# Changing an antibody Fv against a Pseudomonas acyl carrier protein

A glutamate sits on a helix of this Pseudomonas acyl carrier protein, flanked by a histidine and a second glutamate. The starting antibody Fv lay across that helix and reached onto a neighbouring helix and loop.

Target: MNLAPNFPEDLAMQQLLQLLHEEIGLPEHKTLRLETAINLDLDCDGAEANQLMEALEQGFAVDLNDYDAYRYFQPPVFDVFLKNRAKGRGDKLPLTIGMLYLAIKAQRWDTQTLENL

Starting Fv: VH: EVQLQESGPSLVKPSQTLSLTCSVTGDSVTSRYSSWIRKFPGNKLEYMGYISQSGDTYYHPSLKSRISITRDTSKNQYYLQLNSVTTEDTATYYCARRYGDYWGQGTSVTVSS VL: DIVLTQSPATLSVTPGDSVSLSCRASQSVGFFLHWYQQKSHESPRLLIKYAKTLQSGIPSRFSGSGSGTDFTLSINSVETEDFGMYFCQQVFSSPYTFGGGTKLEIK

Predicted starting complex, target first:
């Protein structure tokens, strides 16, 4: 896998990349960047994201009290029937590799800090 | 729910090619990486390799010279070819999703003259 | 290659006993360790992923602990349906490897 030069080379990043490979898959021939968004660039859906975030909490010991999945992923399929009133709803925010890494290093998810990188 | 089913011969002669098929239902074969795992007599498990969502492959280094994993997305199937088999390739072969969150039923293959 | 050593090779217990199965890695695998159950004539079933995460549909009497090189699968109050083989697997680095298994059998 090809990584942009600014990727951290520590164990935390190595483990994060392995987790992403195992749960959602990483492109083998494209360069990954810290700005690469798992929800927008890597086809991670909300159910898969729940699995990843559980691993962040249990494996990396990240406090997720401030994490709100709706900021990054669409609600469940049944909400499609309400979609007619939601036309023009804004795009979901990127959930980036850099955000996940910094949450691991901080041992907590801080939405304001992570979204203003 | 995801289901995987192996098919292929139960007996292969030494030096021949072992060819197995995995049929996938309940999900696309391209949704996550697709794996082959085998279990030898004596309960030893070996992760043989995978084909990724993009079609790239990973193979166990000891098998790299003689293994091929391919797929047919129109049939929702993926395949194992193992060339130049010996009696040491006698095993139960499983297809699996990813590292093993779903497994097929397994197919027993004996390599014997 | 990362070698996973499971012990004991065989564990004989009476239903209702609580047991611990060990998996030791030859080098650190972080939390990238999975546990599988395989009953006779069945395929392996994922019980616990990433050392501690109990999979949906697996009874709460199963739990996992450890990180790095030493891992434990615990079963509180073994039931008759729990007898069979248990394997650990590391997915920290290629090639992915399995332990040799622990057979859990009725005493």
């Amino acid at each position: 896998m090809n990584l942009a030069p600014n990727f951290p080379e520590d164990l935390a990043m190595q483990q994060l990349l392995q987790l992403l490979h195992e749960e959602i898959g990483l492109p083998e021939h494209k360069t990954l960047r810290l700005e690469t968004a798992i929800n927008l660039d890597l086809d991670c859906d909300g159910a898969e994201a729940n699995q990843l975030m559980e691993a962040l909490e249990q494996g990396f010991a990240v406090d997720l009290n401030d994490y709100d999945a709706y900021r990054y992923f669409q609600p469940p399929v049944f909400d499609v029937f309400l979609k007619n009133r939601a036309k023009g709803r804004g795009d979901k925010l990127p959930l980036t590799i850099g955000m996940l890494y910094l949450a691991i290093k901080a041992q907590r998810w801080d939405t304001q800090t992570l979204e203003n990188l | 729910e995801v289901q995987l089913q192996e098919s292929g011969p139960s007996l292969v002669k030494p030096s021949q090619t072992l060819s197995l098929t995995c049929s996938v239902t309940g999900d696309s074969v391209t949704s996550r990486y697709s794996s082959w795992i085998r279990k030898f007599p004596g309960n030893k498990l070996e992760y043989m390799g995978y084909i990724s969502q993009s079609g790239d492959t990973y193979y166990h280094p000891s098998l790299k010279s003689r293994i091929s994993i391919t797929r047919d997305t129109s049939k929702n199937q993926y395949y194992l070819q193992l060339n130049s088999v010996t009696t040491e390739d006698t095993a139960t072969y499983y297809c699996a999703r990813r590292y093993g969150d779903y497994w097929g039923q397994g197919t027993s293959v004996t390599v014997s003259s | 290659d990362i070698v996973l050593t499971q012990s004991p090779a065989t564990l004989s217990v009476t239903p209702g006993d609580s047991v611990s199965l060990s998996c030791r890695a030859s080098q650190s695998v972080g939390f990238f360790l999975h546990w599988y159950q395989q009953k006779s004539h069945e395929s392996p079933r994922l019980l616990i992923k990433y050392a501690k995460t109990l999979q949906s549909g697996i009874p709460s009497r199963f739990s996992g602990s450890g990180s790095g090189t030493d891992f434990t699968l615990s079963i509180n109050s073994v039931e008759t349906e729990d007898f069979g083989m248990y394997f650990c697997q590391q997915v920290f680095s290629s090639p992915y490897t399995f332990g040799g298994g622990t057979k859990l059998e009725i005493k």

Every structure here was modelled and every effect computed, with nothing measured. Binder residues are marked HC (heavy chain) or LC (light chain), numbered sequentially along each chain; unmarked residues belong to the target. Each trial was built on the reference, the best design up to that point.

## Trial 1: HC S54Y, HC R98N, LC G30H, LC T53K

HC R98 formed a salt bridge with E23 and LC T53 hydrogen-bonded to Q58, while HC S54 grazed E28 and LC G30 grazed Q15. The variant was predicted to be a much weaker binder. It could not be placed reliably, leaving the cause unclear.

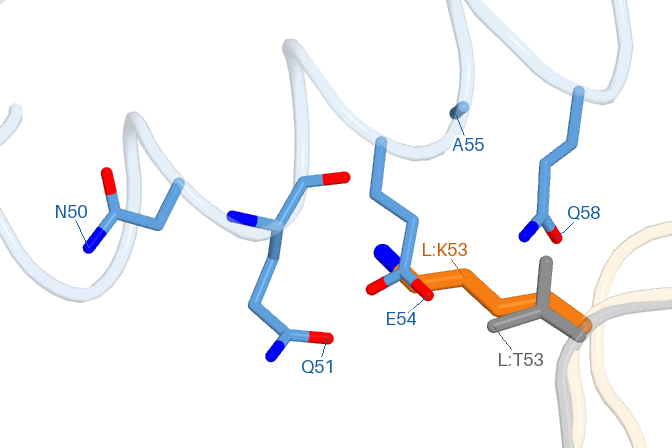
LC T53K overlaid on the reference pose near Q51, E54 and Q58, with the old side chain gray, the new one orange and target residues blue. Each close-up shows one of several predicted models, with close polar atoms joined by dashes; the discussion ignores those that don't recur across predictions.

## Trial 2: LC V91A

LC V91, in CDR-L3, hydrogen-bonded to Q18 through its backbone. Here's what alanine did: it raised predicted affinity, and the variant became the reference. The backbone bond stayed, HC Y33 gained packing against H21, and LC Y96 lost its packing against E22. These small shifts did not clearly explain the gain.

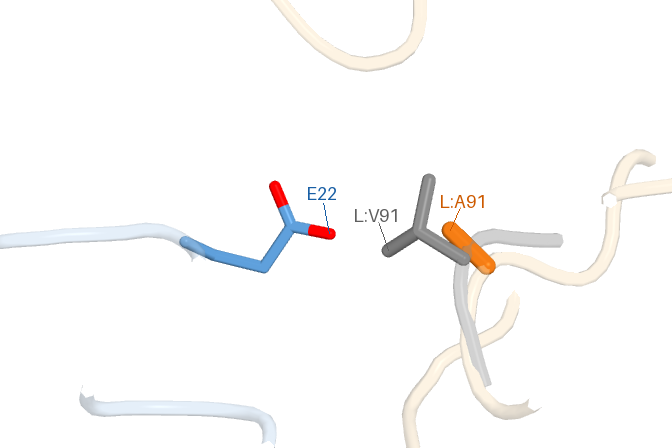
LC V91A beside E22.

## Trial 3: HC Y50M, LC G30Y, LC F31I, LC F32I

HC Y50 hydrogen-bonded to H21. In CDR-L1, LC G30 brushed Q15, LC F31 lay against Q15, G59 and F60, and LC F32 covered Q15, Q18 and L19. Honestly, this looked like a large step backward in the model. The Fv moved to another surface, around Y101, L102 and Q112, perhaps because three aromatic anchors went at once.

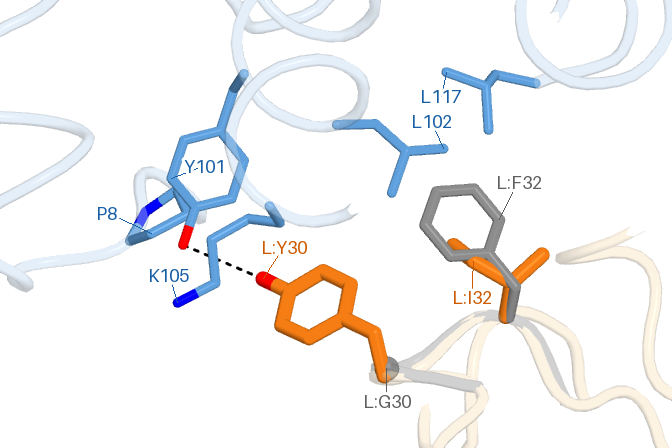
LC F32I and LC G30Y near Y101, L102 and K105, with the old binder overlaid on the new pose.

## Trial 4: HC R32S, HC Y58D, LC F31Y, LC Y96D

HC R32 paired with E48, HC Y58 hydrogen-bonded to E28, LC F31 touched Q15, G59 and F60, and LC Y96 bonded to Q18 and E22. As a result of these changes, much predicted affinity was lost. No dependable pose emerged. Removing a positive charge and adding two negative ones probably suited this acidic surface poorly.

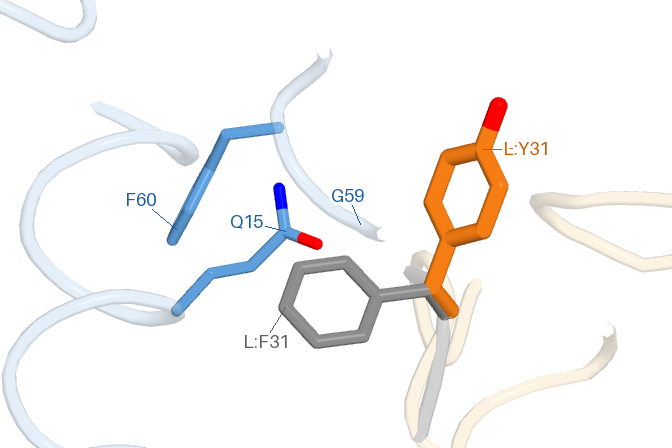
LC F31Y overlaid on the reference pose near Q15, G59 and F60.

## Trial 5: HC Y33F, HC S54R, HC Y58F, LC F31H

The hydroxyl-bearing HC Y33 and HC Y58 hydrogen-bonded to E22 and E28 respectively. HC S54 had no lasting contact, and LC F31 rested on Q15, G59 and F60. This variant was a weaker binder in the prediction. In an altered pose, HC R54 reached E48 and the backbone of I24, L42 and D43, apparently too little to offset the lost tyrosine bonds and reduced LC H31 packing.

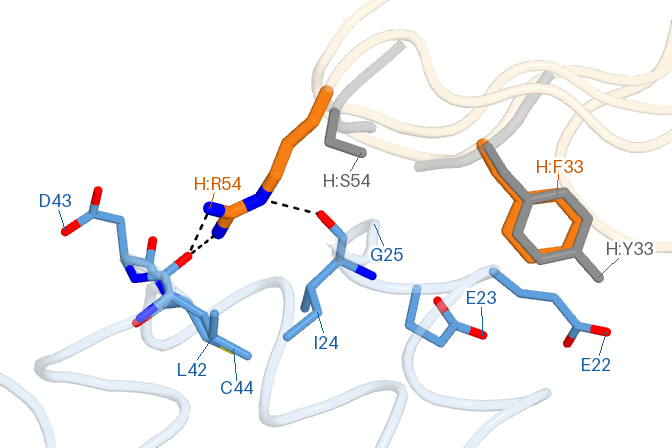
HC S54R and HC Y33F near E22, I24 and D43, with the old binder overlaid on the new pose.

## Trial 6: HC R32N

HC R32, in CDR-H1, made a salt bridge with E48. Asparagine here lowered predicted affinity. It held no lasting contact, presumably lacking both the reach and the charge to engage the carboxylate.

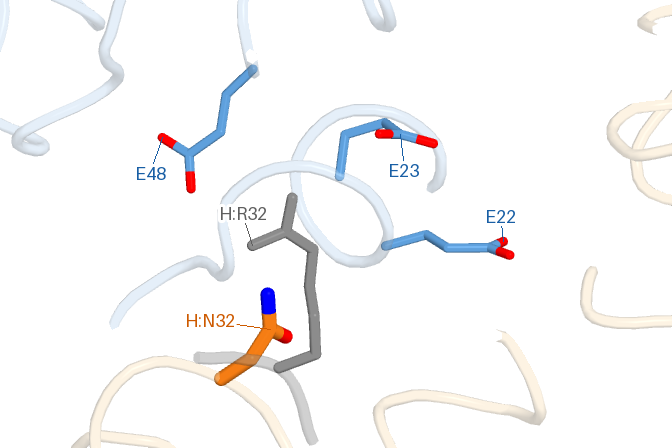
HC R32N near E22, E23 and E48.

## Trial 7: HC Y33R, LC T53I

HC Y33 lay against H21 and E22 and hydrogen-bonded to the latter; LC T53 bonded to Q58. The double mutant looked like an improvement in the model and became the reference. HC R33 formed a salt bridge with E22 and hydrogen bonds to H21, while HC Y50 let go of H21. LC I53 packed against E54, A55 and Q58. Charge pairing and added nonpolar contact could each have helped.

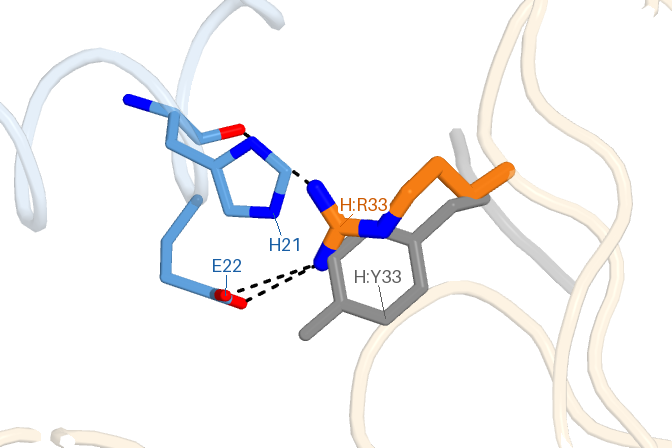
HC Y33R beside H21 and E22.

## Trial 8: LC Y96E

LC Y96, in CDR-L3, hydrogen-bonded to Q18 and E22 and leaned on E22. With glutamate there, predicted affinity fell sharply. The new side chain kept none of those contacts, and was probably repelled by E22.

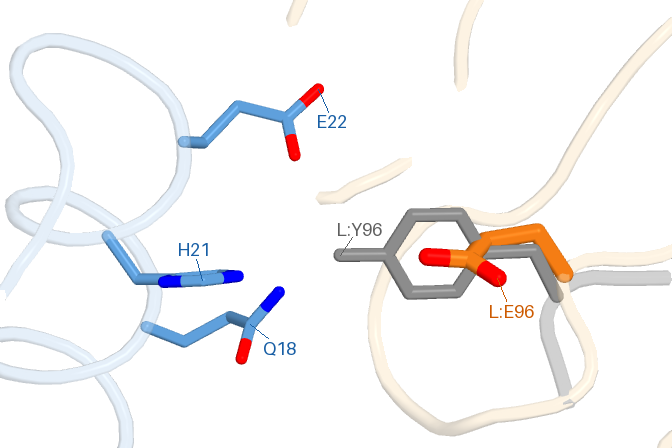
LC Y96E near Q18, H21 and E22.

## Trial 9: HC D56E, HC R98M, LC F32N, LC F92R

HC D56 bonded to H29 close to the like-charged E28, and HC R98 paired with E23. LC F32 covered Q15, Q18 and L19, and LC F92 covered Q14 and Q15. The variant was predicted to bind far more weakly. Its placement was uncertain, plausibly because a salt bridge and two packing rings were removed together.

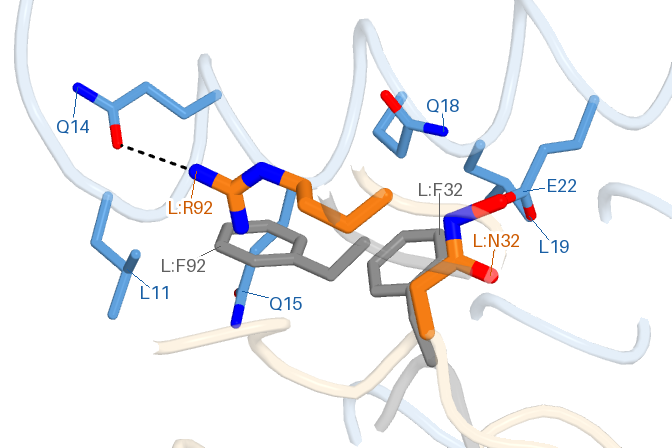
LC F92R and LC F32N near Q14, Q15, Q18 and L19.

## Trial 10: HC Y99N, LC F32L, LC K49Y, LC A91I

HC Y99 skimmed E22 and E23, LC F32 covered Q15, Q18 and L19, framework LC K49 engaged E23 and Q51, and LC A91 bonded to Q18 through its backbone. Together the changes lowered predicted affinity greatly. HC N99 and LC I91 gained contacts with E22, but LC L32 missed L19 and LC Y49 traded the E23 salt bridge for a hydrogen bond to E54. Those losses likely dominated.

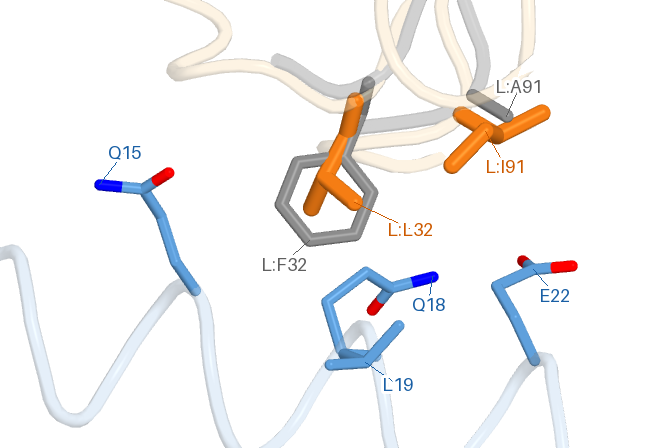
LC F32L and LC A91I near Q15, Q18, L19 and E22.

## Trial 11: HC S34G, HC Y99L, LC A91T, LC S93Y

HC S34 and LC S93 had no lasting contacts, HC Y99 skimmed E22 and E23, and LC A91 kept its backbone bond to Q18. This one looked like a step forward in the model and became the reference. LC T91 added packing against E22, and HC R32 gained hydrogen bonds to the backbone of I24 and D43. The other three new residues made little or no contact, and no single change could be credited.

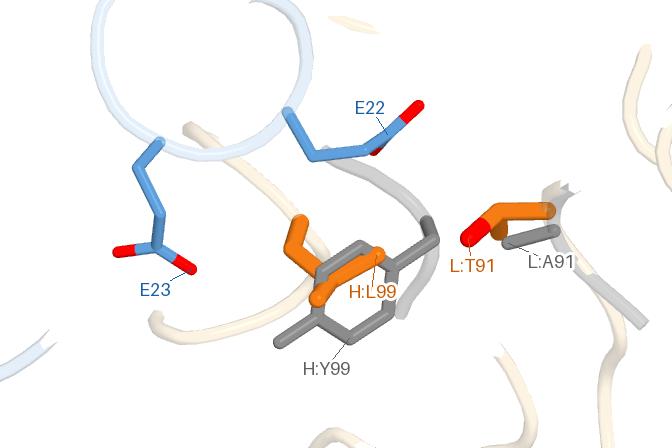
LC A91T and HC Y99L near E22 and E23.

## Trial 12: HC Q53Y, LC F31R, LC K49L, LC Y96T

HC Q53 bonded to the I24 backbone, LC F31 rested on G59 and F60, LC K49 paired with E23, and LC Y96 bonded to Q18 and E22. These changes cost a great deal of predicted affinity. The model settled on no reliable pose, perhaps because contacts were disturbed right across the site.

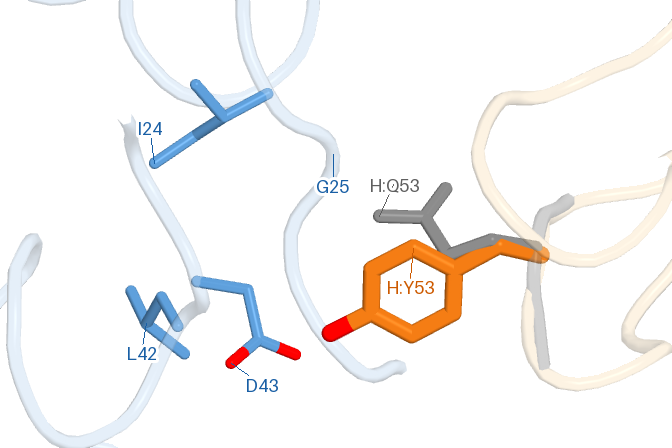
HC Q53Y overlaid on the reference pose near I24, G25, L42 and D43.

## Trial 13: HC R32W, HC Q53R, LC F32N, LC I53N

HC R32 engaged E48, I24 and D43, and HC Q53 bonded to I24. LC F32 covered Q15, Q18 and L19, while LC I53 lay on E54, A55 and Q58. The variant was computed to be a far weaker binder. It had no trustworthy pose, though losing HC R32 alone had already hurt in trial 6.

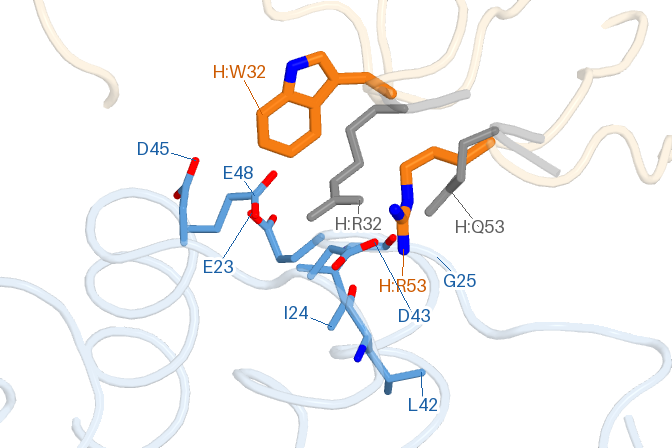
HC R32W and HC Q53R overlaid on the reference pose near I24, D43 and E48.

## Trial 14: HC Y50L

HC Y50, in CDR-H2, was again packing against H21 and hydrogen-bonding to it. Leucine lowered predicted affinity. Shorter and without a hydroxyl, it apparently could not hold H21, and HC R32 also shifted from I24 and D43 toward D45.

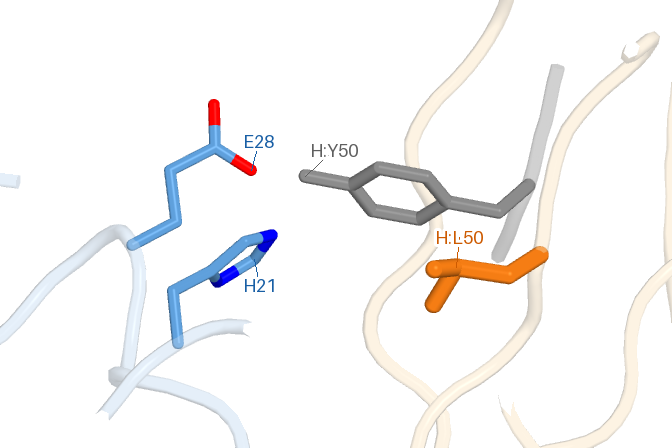
HC Y50L near H21 and E28.

## Trial 15: HC R33K, LC F31Y

HC R33 bonded to H21 and formed a salt bridge with E22; LC F31 rested on G59 and F60. Honestly, the pair looked like a step backward in the model. HC K33 held only the H21 backbone, LC Y31 bonded to G59 but left F60, and LC Y96 lost its bonds to Q18 and E22. Lysine may not replace arginine's broad guanidinium, although either change could be responsible.

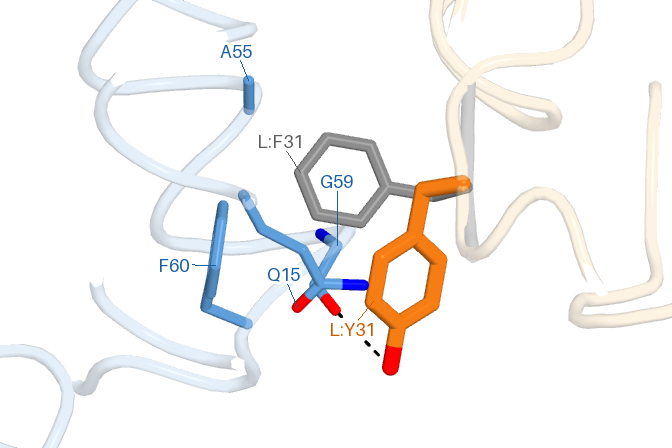
LC F31Y near Q15, G59 and F60.

## Trial 16: LC F31L, LC K49H

LC F31 packed against G59 and F60, and LC K49 paired with E23. As a result of the two changes, predicted affinity dropped steeply. LC L31 lost F60, and LC H49 merely brushed E54. Being shorter and mostly neutral, histidine was probably a poor partner for E23.

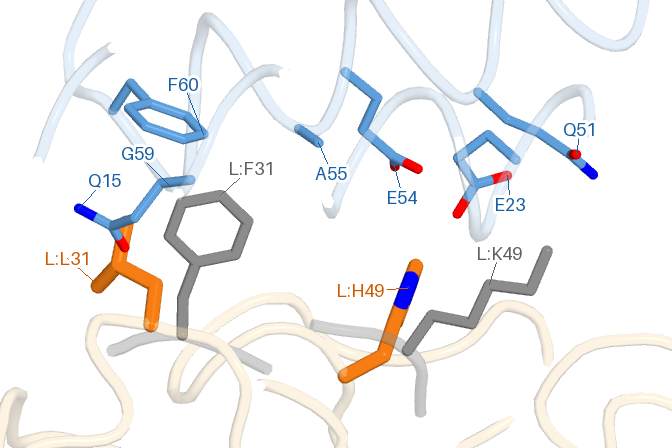
LC F31L and LC K49H near E23, E54, G59 and F60.

## Trial 17: LC Y50K

LC Y50, in CDR-L2, packed against L19 and E23 and hydrogen-bonded to E23. The lysine variant was predicted to be a much weaker binder. LC K50 formed salt bridges with E22 and E23, yet HC R33 lost its bridge to E22 and LC Y96 lost hold of that residue. The added charge may have competed with existing partners while giving up the ring's packing.

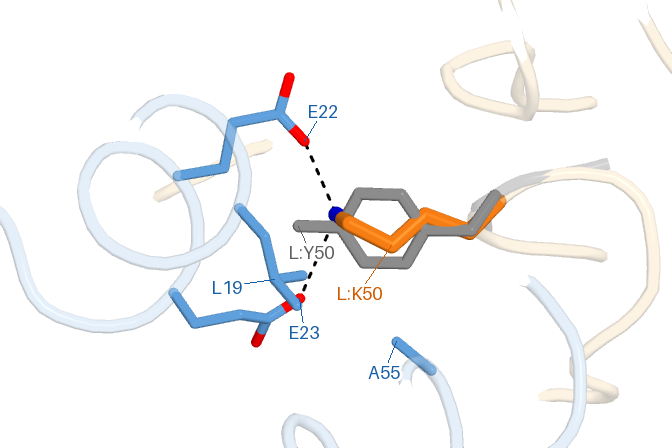
LC Y50K near L19, E22 and E23.

## Trial 18: LC Y50E

The same tyrosine, lying on L19 and bonded to E23, was changed to glutamate. This lowered predicted affinity. LC E50 sat close to the like charges of E22 and E23, and the bonds from HC R33 and LC Y96 to E22 were again lost. Since both charges did harm, the tyrosine's shape and hydroxyl probably mattered most.

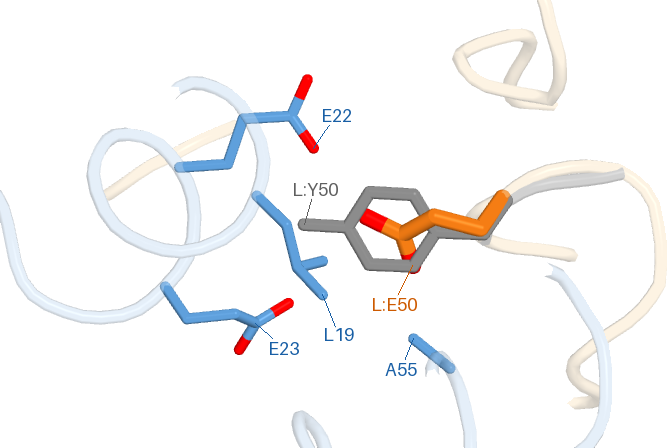
LC Y50E near L19, E22 and E23.

## The final design

The best design came from trial 11. It carried HC Y33R, HC S34G, HC Y99L, LC T53I, LC V91T and LC S93Y, had a confidently modelled interface, and was predicted to bind far better than the start.

Final Fv: VH: EVQLQESGPSLVKPSQTLSLTCSVTGDSVTSRRGSWIRKFPGNKLEYMGYISQSGDTYYHPSLKSRISITRDTSKNQYYLQLNSVTTEDTATYYCARRLGDYWGQGTSVTVSS VL: DIVLTQSPATLSVTPGDSVSLSCRASQSVGFFLHWYQQKSHESPRLLIKYAKILQSGIPSRFSGSGSGTDFTLSINSVETEDFGMYFCQQTFYSPYTFGGGTKLEIK

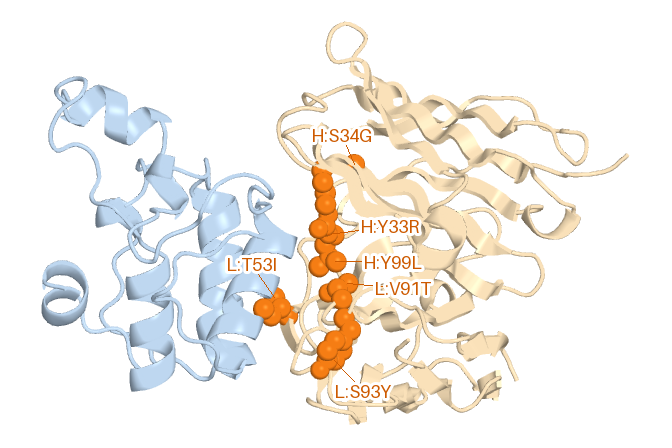
The final complex, with the target pale blue, the binder pale orange and changed side chains as orange spheres.

## What this target wants

The predictions favored positive side chains placed precisely against the acidic patch: arginine at HC 32 for E48, arginine at HC 33 for E22, and lysine at LC 49 for E23, with HC R98 close by. They also favored tyrosines that both pack and hydrogen-bond, at HC 50 for H21, LC 50 for L19 and E23, and LC 96 for Q18 and E22.

Around that polar centre, the preferred designs kept phenylalanines at LC 31, LC 32 and LC 92 over G59, F60 and the Q14 to L19 stretch, with isoleucine at LC 53 against A55 and a small residue at LC 91. Single changes supported HC R32, the three tyrosines and alanine over valine at LC 91; the rest was inferred from combined changes.

The predictions argued against carboxylates near E22 and E23, against stripping the aromatic rings, and against adding positive charge at the expense of a well-seated tyrosine.